# Fitting a nanobody to a helical face of a DUF465 protein

The helical site on this DUF465 domain-containing protein from Bradyrhizobium mixes exposed aromatic and aliphatic side chains with charged ones. A binder has to cover the greasy surface without leaving buried charges unpaired.

Target sequence: MGTNEIVECIRPLLARFSEDEEVVRRLAATDGTFDALCHQYCRVTDLLKVYEAEADQEAEVEWLKKRRAGLEEQLLTRIEGYQPQ

Starting nanobody: QVQLVESGGGSVQAGGSLRLSCAASGVTSSIEAMGWFRQAPGKQREFVAAIDISNGITYYADSVKGRFTITRDNAKNTMYLQMDSLKPEDTAVYYCNALARTPSGPAAIYWGQGTQVTVSS

Folding the sequences together gives this model.
Amino acid sequence: MGTNEIVECIRPLLARFSEDEEVVRRLAATDGTFDALCHQYCRVTDLLKVYEAEADQEAEVEWLKKRRAGLEEQLLTRIEGYQPQ
Amino acid sequence: QVQLVESGGGSVQAGGSLRLSCAASGVTSSIEAMGWFRQAPGKQREFVAAIDISNGITYYADSVKGRFTITRDNAKNTMYLQMDSLKPEDTAVYYCNALARTPSGPAAIYWGQGTQVTVSS
């Protein structure tokens, strides 16, 4: 997944919290942990779409939502802590 | 693909302890999170605990907080659930699962076969 795909995937998060897309592009290019968190966030989001469309997946949906919230917190913490060089 | 095998279930008196294990094999480098669910007779499967592999963050259902502890041994690809202060309402089949990357699509959830935990009053 390239940097543009990462930004597109997490854009709703950035808009909701008024965060800067350029910071995301720089972090994704320079911070391997941030890049990995972004990929995990995107995979969880895609899987939620599948499971929310299916009956009898309430436990999995609940788990994935908790995991996504934890990933969101970590992503935003790194974005807010970014110091440009 | 990922295979999961649970062990450590059994019978115990209320107030007792058990430790469940979940051994992962196959493409274990693809695993991003692991967790425990349980299903009591006549009830829906419910979330118990999970651990995020990338950062070690743990999650617990409110009903088990302070009594259950999830840990992982990365060298052995094994996840543990330490269950203390067990109550009769903890009686269930316990399943481990793993959320893992797939080569062809989004992540997939893989399930173990389950291990029975019985807590007598």

All structures and binding changes here were computed by a model that predicts and rates each interface, and none was measured. Numbering is sequential along each chain, with no antibody scheme.

In the starting model, binder Phe37, Phe47, Ala50, Asn97, Leu99 and Ile109 surrounded target Trp63. Binder Glu32 and Asp52 formed salt bridges with target Arg43 and Arg67, respectively. Each step was compared with the baseline, the best design up to that point.

## 1. A33Y/A107W

A33Y/A107W came out behind in the prediction and was dropped. Binder Ala33, in CDR1, had rested against target Arg67, and binder Ala107, in CDR3, against target Arg43. The variant could not be placed reliably, so crowding by the rings is only a possible explanation.

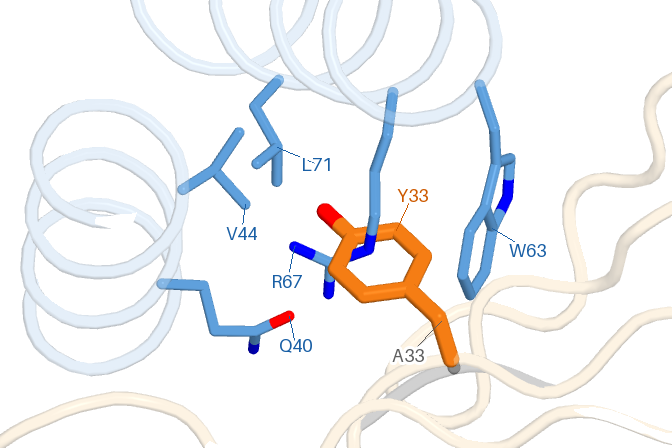
A33Y laid onto the earlier pose near target Trp63 and Arg67, with the old side chain gray, the new one orange and target residues blue. Here and below, any dashes link polar atoms that lie close in one sampled model; only those that persist from model to model count as bonds in the text.

## 2. E32W/Y59S

E32W/Y59S scored far below the baseline. Binder Glu32 had touched target Gln40 and paired with Arg43, while binder Tyr59, in CDR2, grazed target Lys66, Arg67 and Gly70. No dependable pose emerged, but losing either the acid or the ring could have been costly.

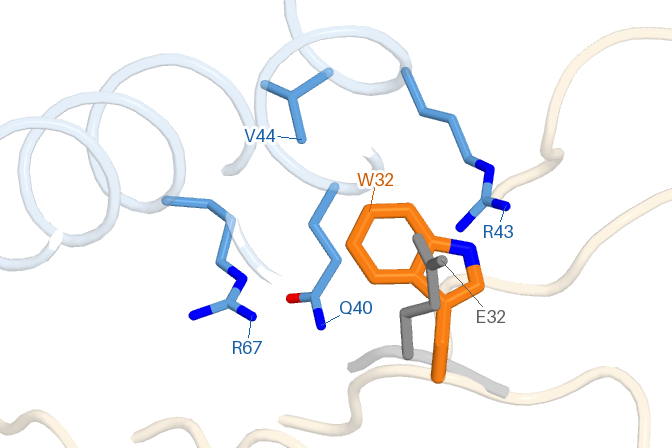
E32W beside target Gln40 and Arg43.

## 3. A33D/Y59E/L99W

A33D/Y59E/L99W was predicted to bind far more weakly. It put acids near the target's basic residues and enlarged binder Leu99, which had lain against target Trp63. With the resulting pose uncertain, no single edit could be blamed, and the starting design remained the baseline.

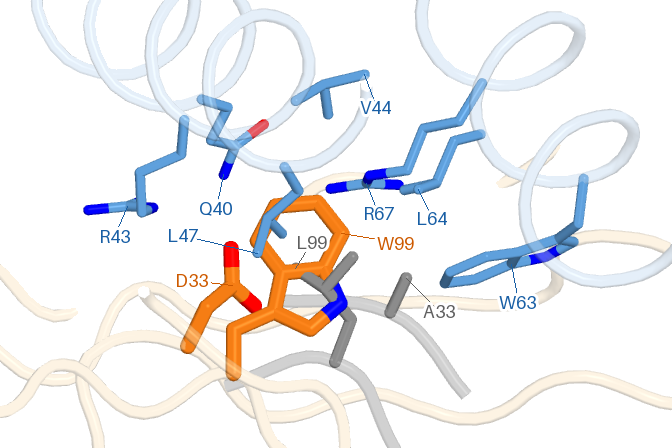
L99W and A33D near target Arg43, Trp63 and Arg67.

## 4. D52E/S54L

D52E/S54L came out ahead in the prediction and became the baseline. In CDR2, Asp52's salt bridge to target Arg67 gave way to a hydrogen bond from the longer Glu52 to target Gln74. Binder position 54 traded a hydrogen bond with target Gln40 for contact with Leu37. Burying that nonpolar surface may have helped, although the edits were not tested separately.

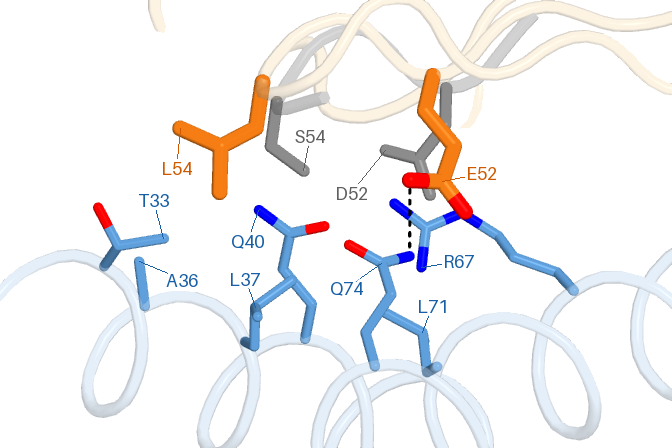
D52E and S54L with target Leu37, Gln40, Arg67 and Gln74.

## 5. I57V/N97M

I57V/N97M was predicted to bind more tightly and was carried forward. Shortening binder Ile57 loosened its contact with target Gln74. In CDR3, Asn97 had no consistent partner in the baseline, whereas Met97 reached target Trp63. A flexible, nonpolar side chain suits an indole ring and plausibly contributed. Framework Arg45 also gained a salt bridge to target Glu60.

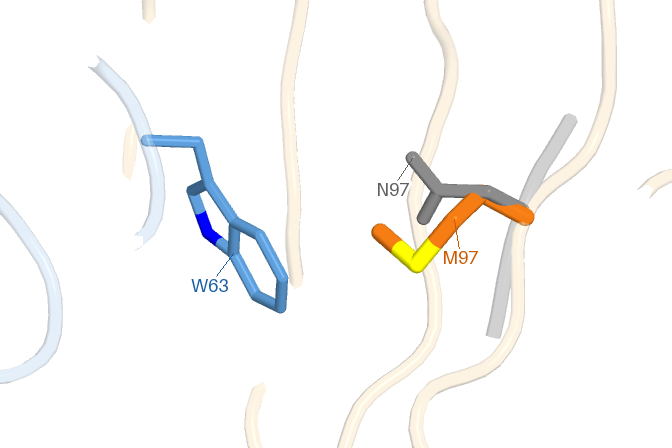
N97M beside target Trp63.

## 6. L54R/R101L

L54R/R101L was inferior by the score and was set aside. Binder Leu54 had covered target Ala36 and Leu37, but arginine only brushed Ala36 and Gln40. Binder Leu101 kept contact with target Arg43 while removing an adjacent positive charge. Any relief from repulsion was apparently outweighed by lost packing.

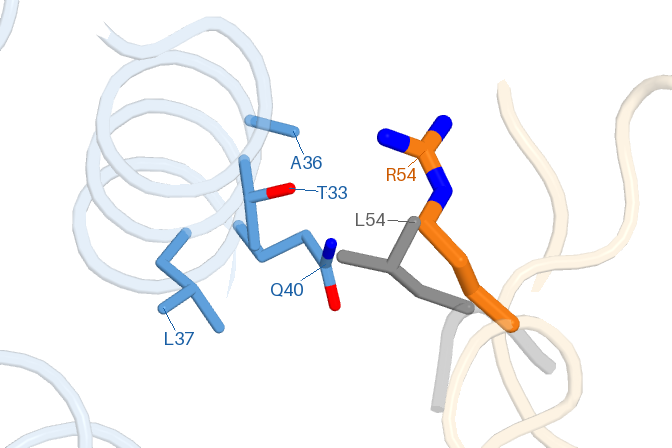
L54R near target Ala36, Leu37 and Gln40.

## 7. L54Y/Y59S/R101W

L54Y/Y59S/R101W scored below the baseline. Binder Tyr54 hydrogen-bonded to target Thr33 and touched Ala36, but left Leu37. Binder Tyr59 had by now settled along target Lys66, Arg67 and Gly70, and serine gave up those contacts. Binder Trp101 still met target Arg43. Uncovering the helix may have cost more than the new hydrogen bond returned.

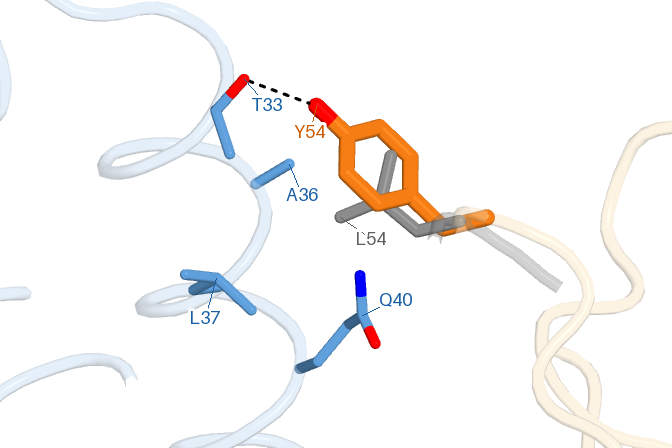
L54Y near target Thr33, Ala36 and Leu37.

## 8. Y59W/I109W

Y59W/I109W was expected to hurt binding and was not kept. Binder Trp59 added target Trp63 to the tyrosine's contacts. Binder Ile109 had touched target Leu47 and Tyr51, while tryptophan hydrogen-bonded to Tyr51 and spread over Glu60, Trp63 and Leu64. However, framework Phe37 and Phe47 lost contact with target Trp63 and Lys66, respectively, suggesting that the larger rings displaced their neighbours.

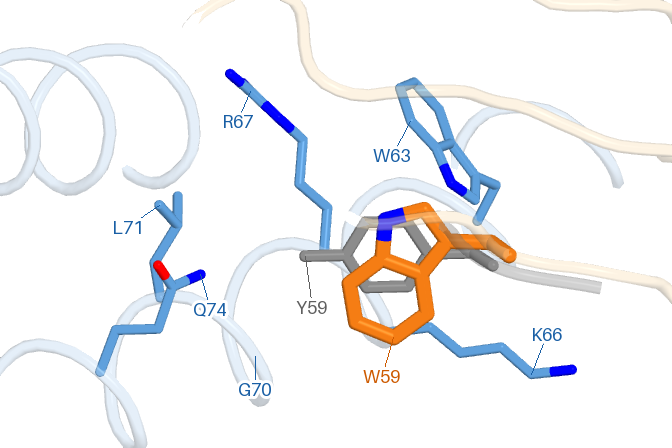
Y59W with target Trp63, Lys66, Arg67 and Gly70.

## 9. L99E/A107L/I109M

L99E/A107L/I109M scored above the baseline and replaced it. Binder Leu99 had touched target Leu47 and Trp63. Glutamate stayed against Trp63, hydrogen-bonded to it and formed a salt bridge with target Arg67, using both its carbon stem and its charged tip.

Binder Leu107 extended alanine's contact with target Arg43 to the nonpolar Val44 and Leu47. Binder Met109 kept target Tyr51 and exchanged Leu47 for Glu60. The predicted gain belonged to these CDR3 edits as a group.

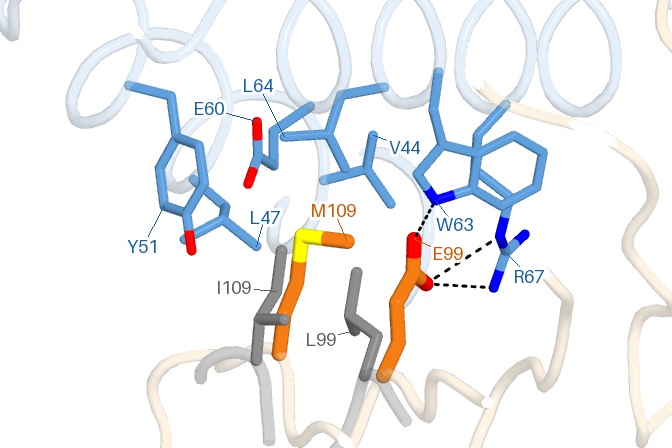
L99E and I109M with target Tyr51, Glu60, Trp63 and Arg67.

## 10. Y59R/E99D/L107A

Y59R/E99D/L107A was predicted to bind more weakly and was dropped. Binder Asp99 preserved glutamate's interactions, which points toward the other edits. Binder Arg59 only skimmed target Lys66 and Gly70, on a basic stretch that tyrosine had covered. Binder Ala107 lost target Val44 and scarcely reached Arg43 and Leu47.

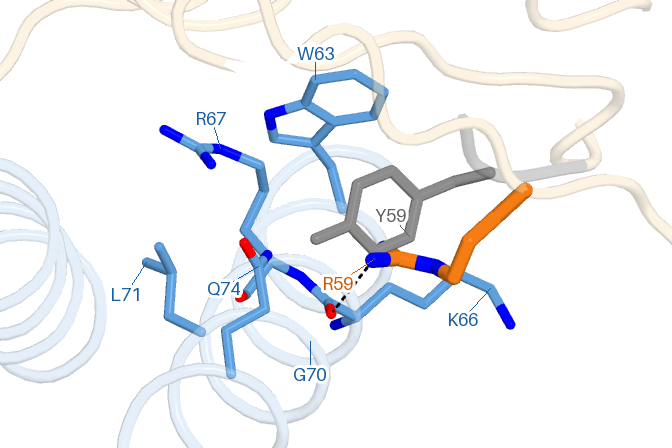
Y59R near target Trp63, Lys66, Arg67 and Gly70.

## 11. E32R/L107F

With E32R/L107F, the design fell behind the baseline in the prediction. Binder Arg32 still touched target Gln40, but replaced the salt bridge to Arg43 with a probably repulsive pair of positive charges. Binder Phe107 retained target Arg43 and Leu47 but missed Val44, and binder Glu99 lost its hold on target Trp63.

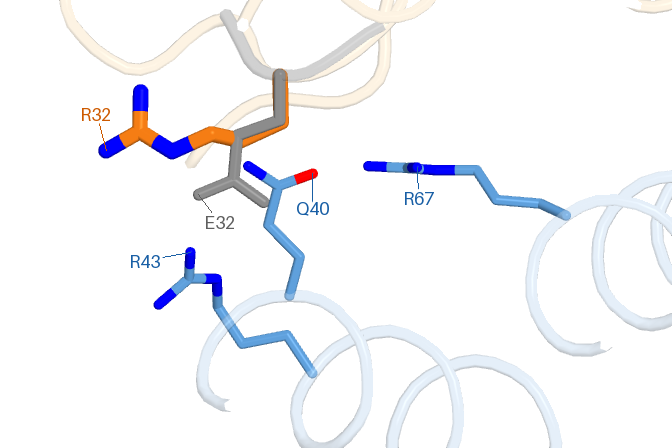
E32R beside target Gln40, Arg43 and Arg67.

## 12. E99V/A108I

E99V/A108I scored about level with the baseline, which stayed in place. Binder Val99 touched target Trp63 without glutamate's hydrogen bond or salt bridge. Binder Glu32 picked up a bridge to target Arg67, perhaps compensating. Binder Ala108 had only grazed target Leu47, and isoleucine found no lasting partner. An acid at position 99 thus appeared dispensable.

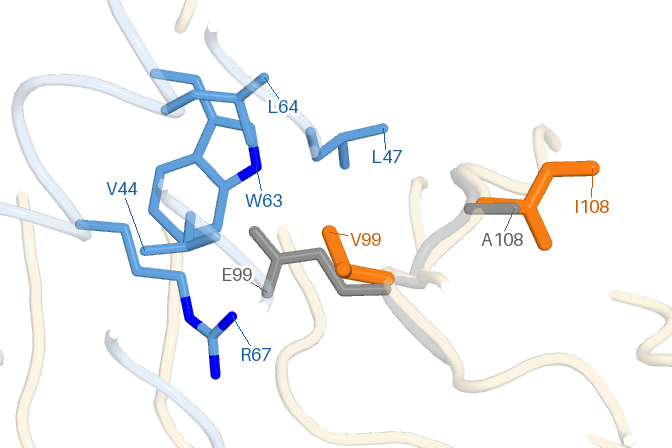
E99V and A108I near target Leu47, Trp63 and Arg67.

## 13. A33W/A108F

A33W/A108F was far inferior by the score and was discarded. Both alanines had made only glancing contacts, binder Ala33 with target Trp63 and Arg67, and binder Ala108 with target Leu47. The model gave no trustworthy arrangement to explain the loss, though position 33 may have had little spare room.

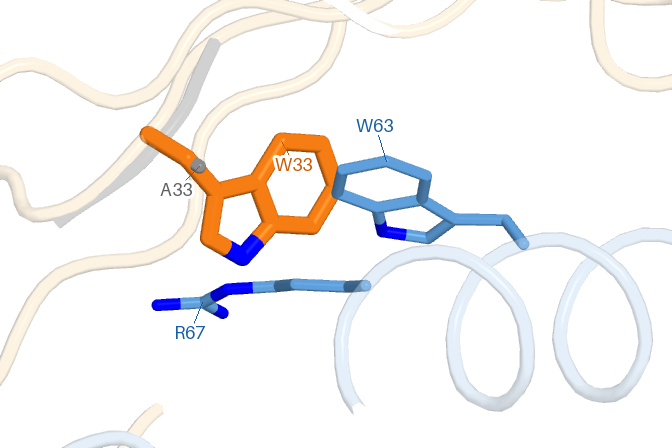
A33W near target Trp63 and Arg67.

## 14. L107V/M109L

L107V/M109L left predicted binding essentially unchanged, so the baseline was retained. Binder Val107 kept target Arg43 and Leu47 but lost Val44. Binder Leu109 kept target Tyr51 and Glu60 and added Leu47. These positions seemed to tolerate modest nonpolar exchanges, and contact with Val44 was evidently not essential.

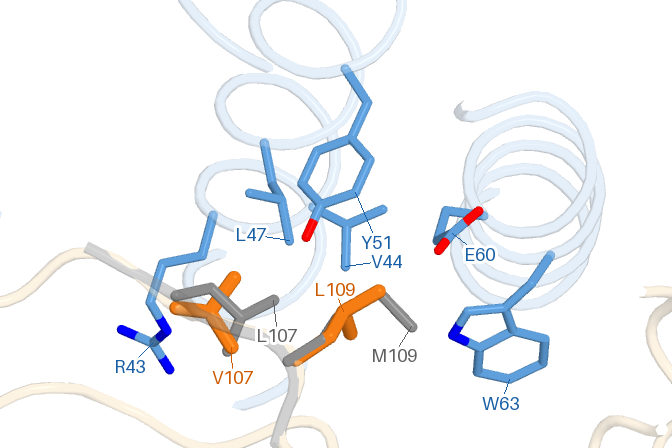
M109L and L107V with target Arg43, Val44, Leu47, Tyr51 and Glu60.

## 15. A33E/N55Y/L107F

A33E/N55Y/L107F came out far behind in the prediction. Where alanine had made little contact, binder Glu33 bridged target Arg43 and Arg67, but the nanobody shifted. Binder position 55 abandoned its hydrogen bond to target Gln74 for one to Asp35, and binder Phe107 missed target Val44. Framework contacts with target Ala59 and Lys66 also disappeared. The new salt bridges apparently could not repay the wider disruption.

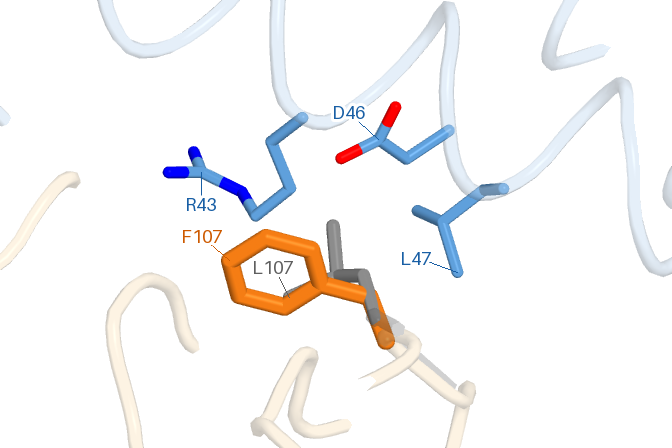
L107F near target Arg43, Asp46 and Leu47, with the old binder laid onto the new pose.

## 16. E32H/R101V/L107W

E32H/R101V/L107W was expected to hurt binding and was not adopted. Binder His32 lost glutamate's salt bridge to target Arg43 and its backbone hydrogen bond with Arg67. Binder Val101 removed a like charge near target Arg43, along with most of that contact. Binder Trp107 added target Gln40 to leucine's contacts, seemingly too little to compensate.

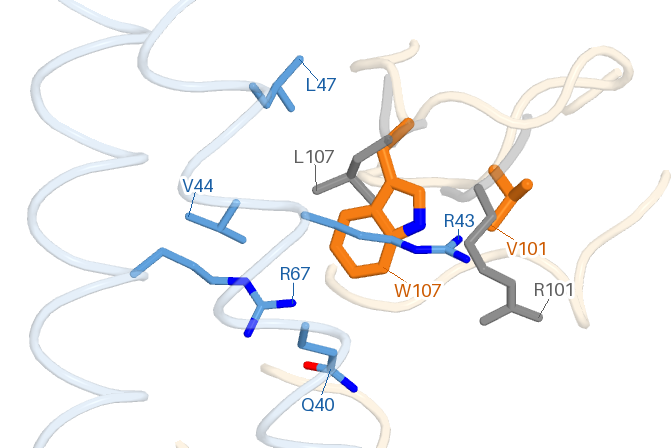
L107W and R101V with target Gln40, Arg43, Val44 and Leu47.

## The overall result

The best design came from step 9 and carried D52E/S54L/I57V/N97M/L99E/A107L/I109M. It was predicted to bind far more tightly than the start, with a confidently modelled interface.

Final sequence: QVQLVESGGGSVQAGGSLRLSCAASGVTSSIEAMGWFRQAPGKQREFVAAIEILNGVTYYADSVKGRFTITRDNAKNTMYLQMDSLKPEDTAVYYCMAEARTPSGPLAMYWGQGTQVTVSS

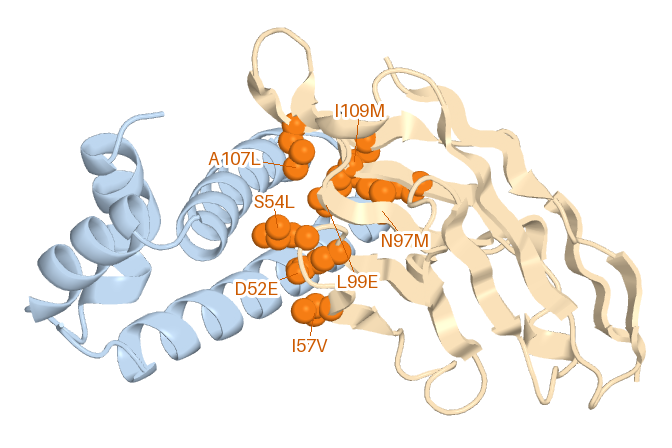
The final complex, with the target pale blue, the binder pale orange and side chains that differ from the start as orange spheres.

## What this target wants

The predictions favored a nonpolar enclosure for target Trp63, built from binder Phe37, Phe47, Ala50 and Met97, with Tyr59 lying along the helix. They also favored leucine at binder position 54 against target Leu37, and medium-sized nonpolar side chains at 107 and 109.

Around this core, binder Glu32 and Glu52 paired with target Arg43 and Arg67, binder Arg45 met target Glu60, and binder Asn55 hydrogen-bonded to target Gln74. Binder position 99 accepted glutamate or valine against target Trp63.

The predictions disfavored variants that removed the acid at binder position 32, enlarged Ala33, replaced Leu54 or Tyr59, or put aromatic rings at 107 or 109. Because these edits always came with others, each warning is an inference about a pattern.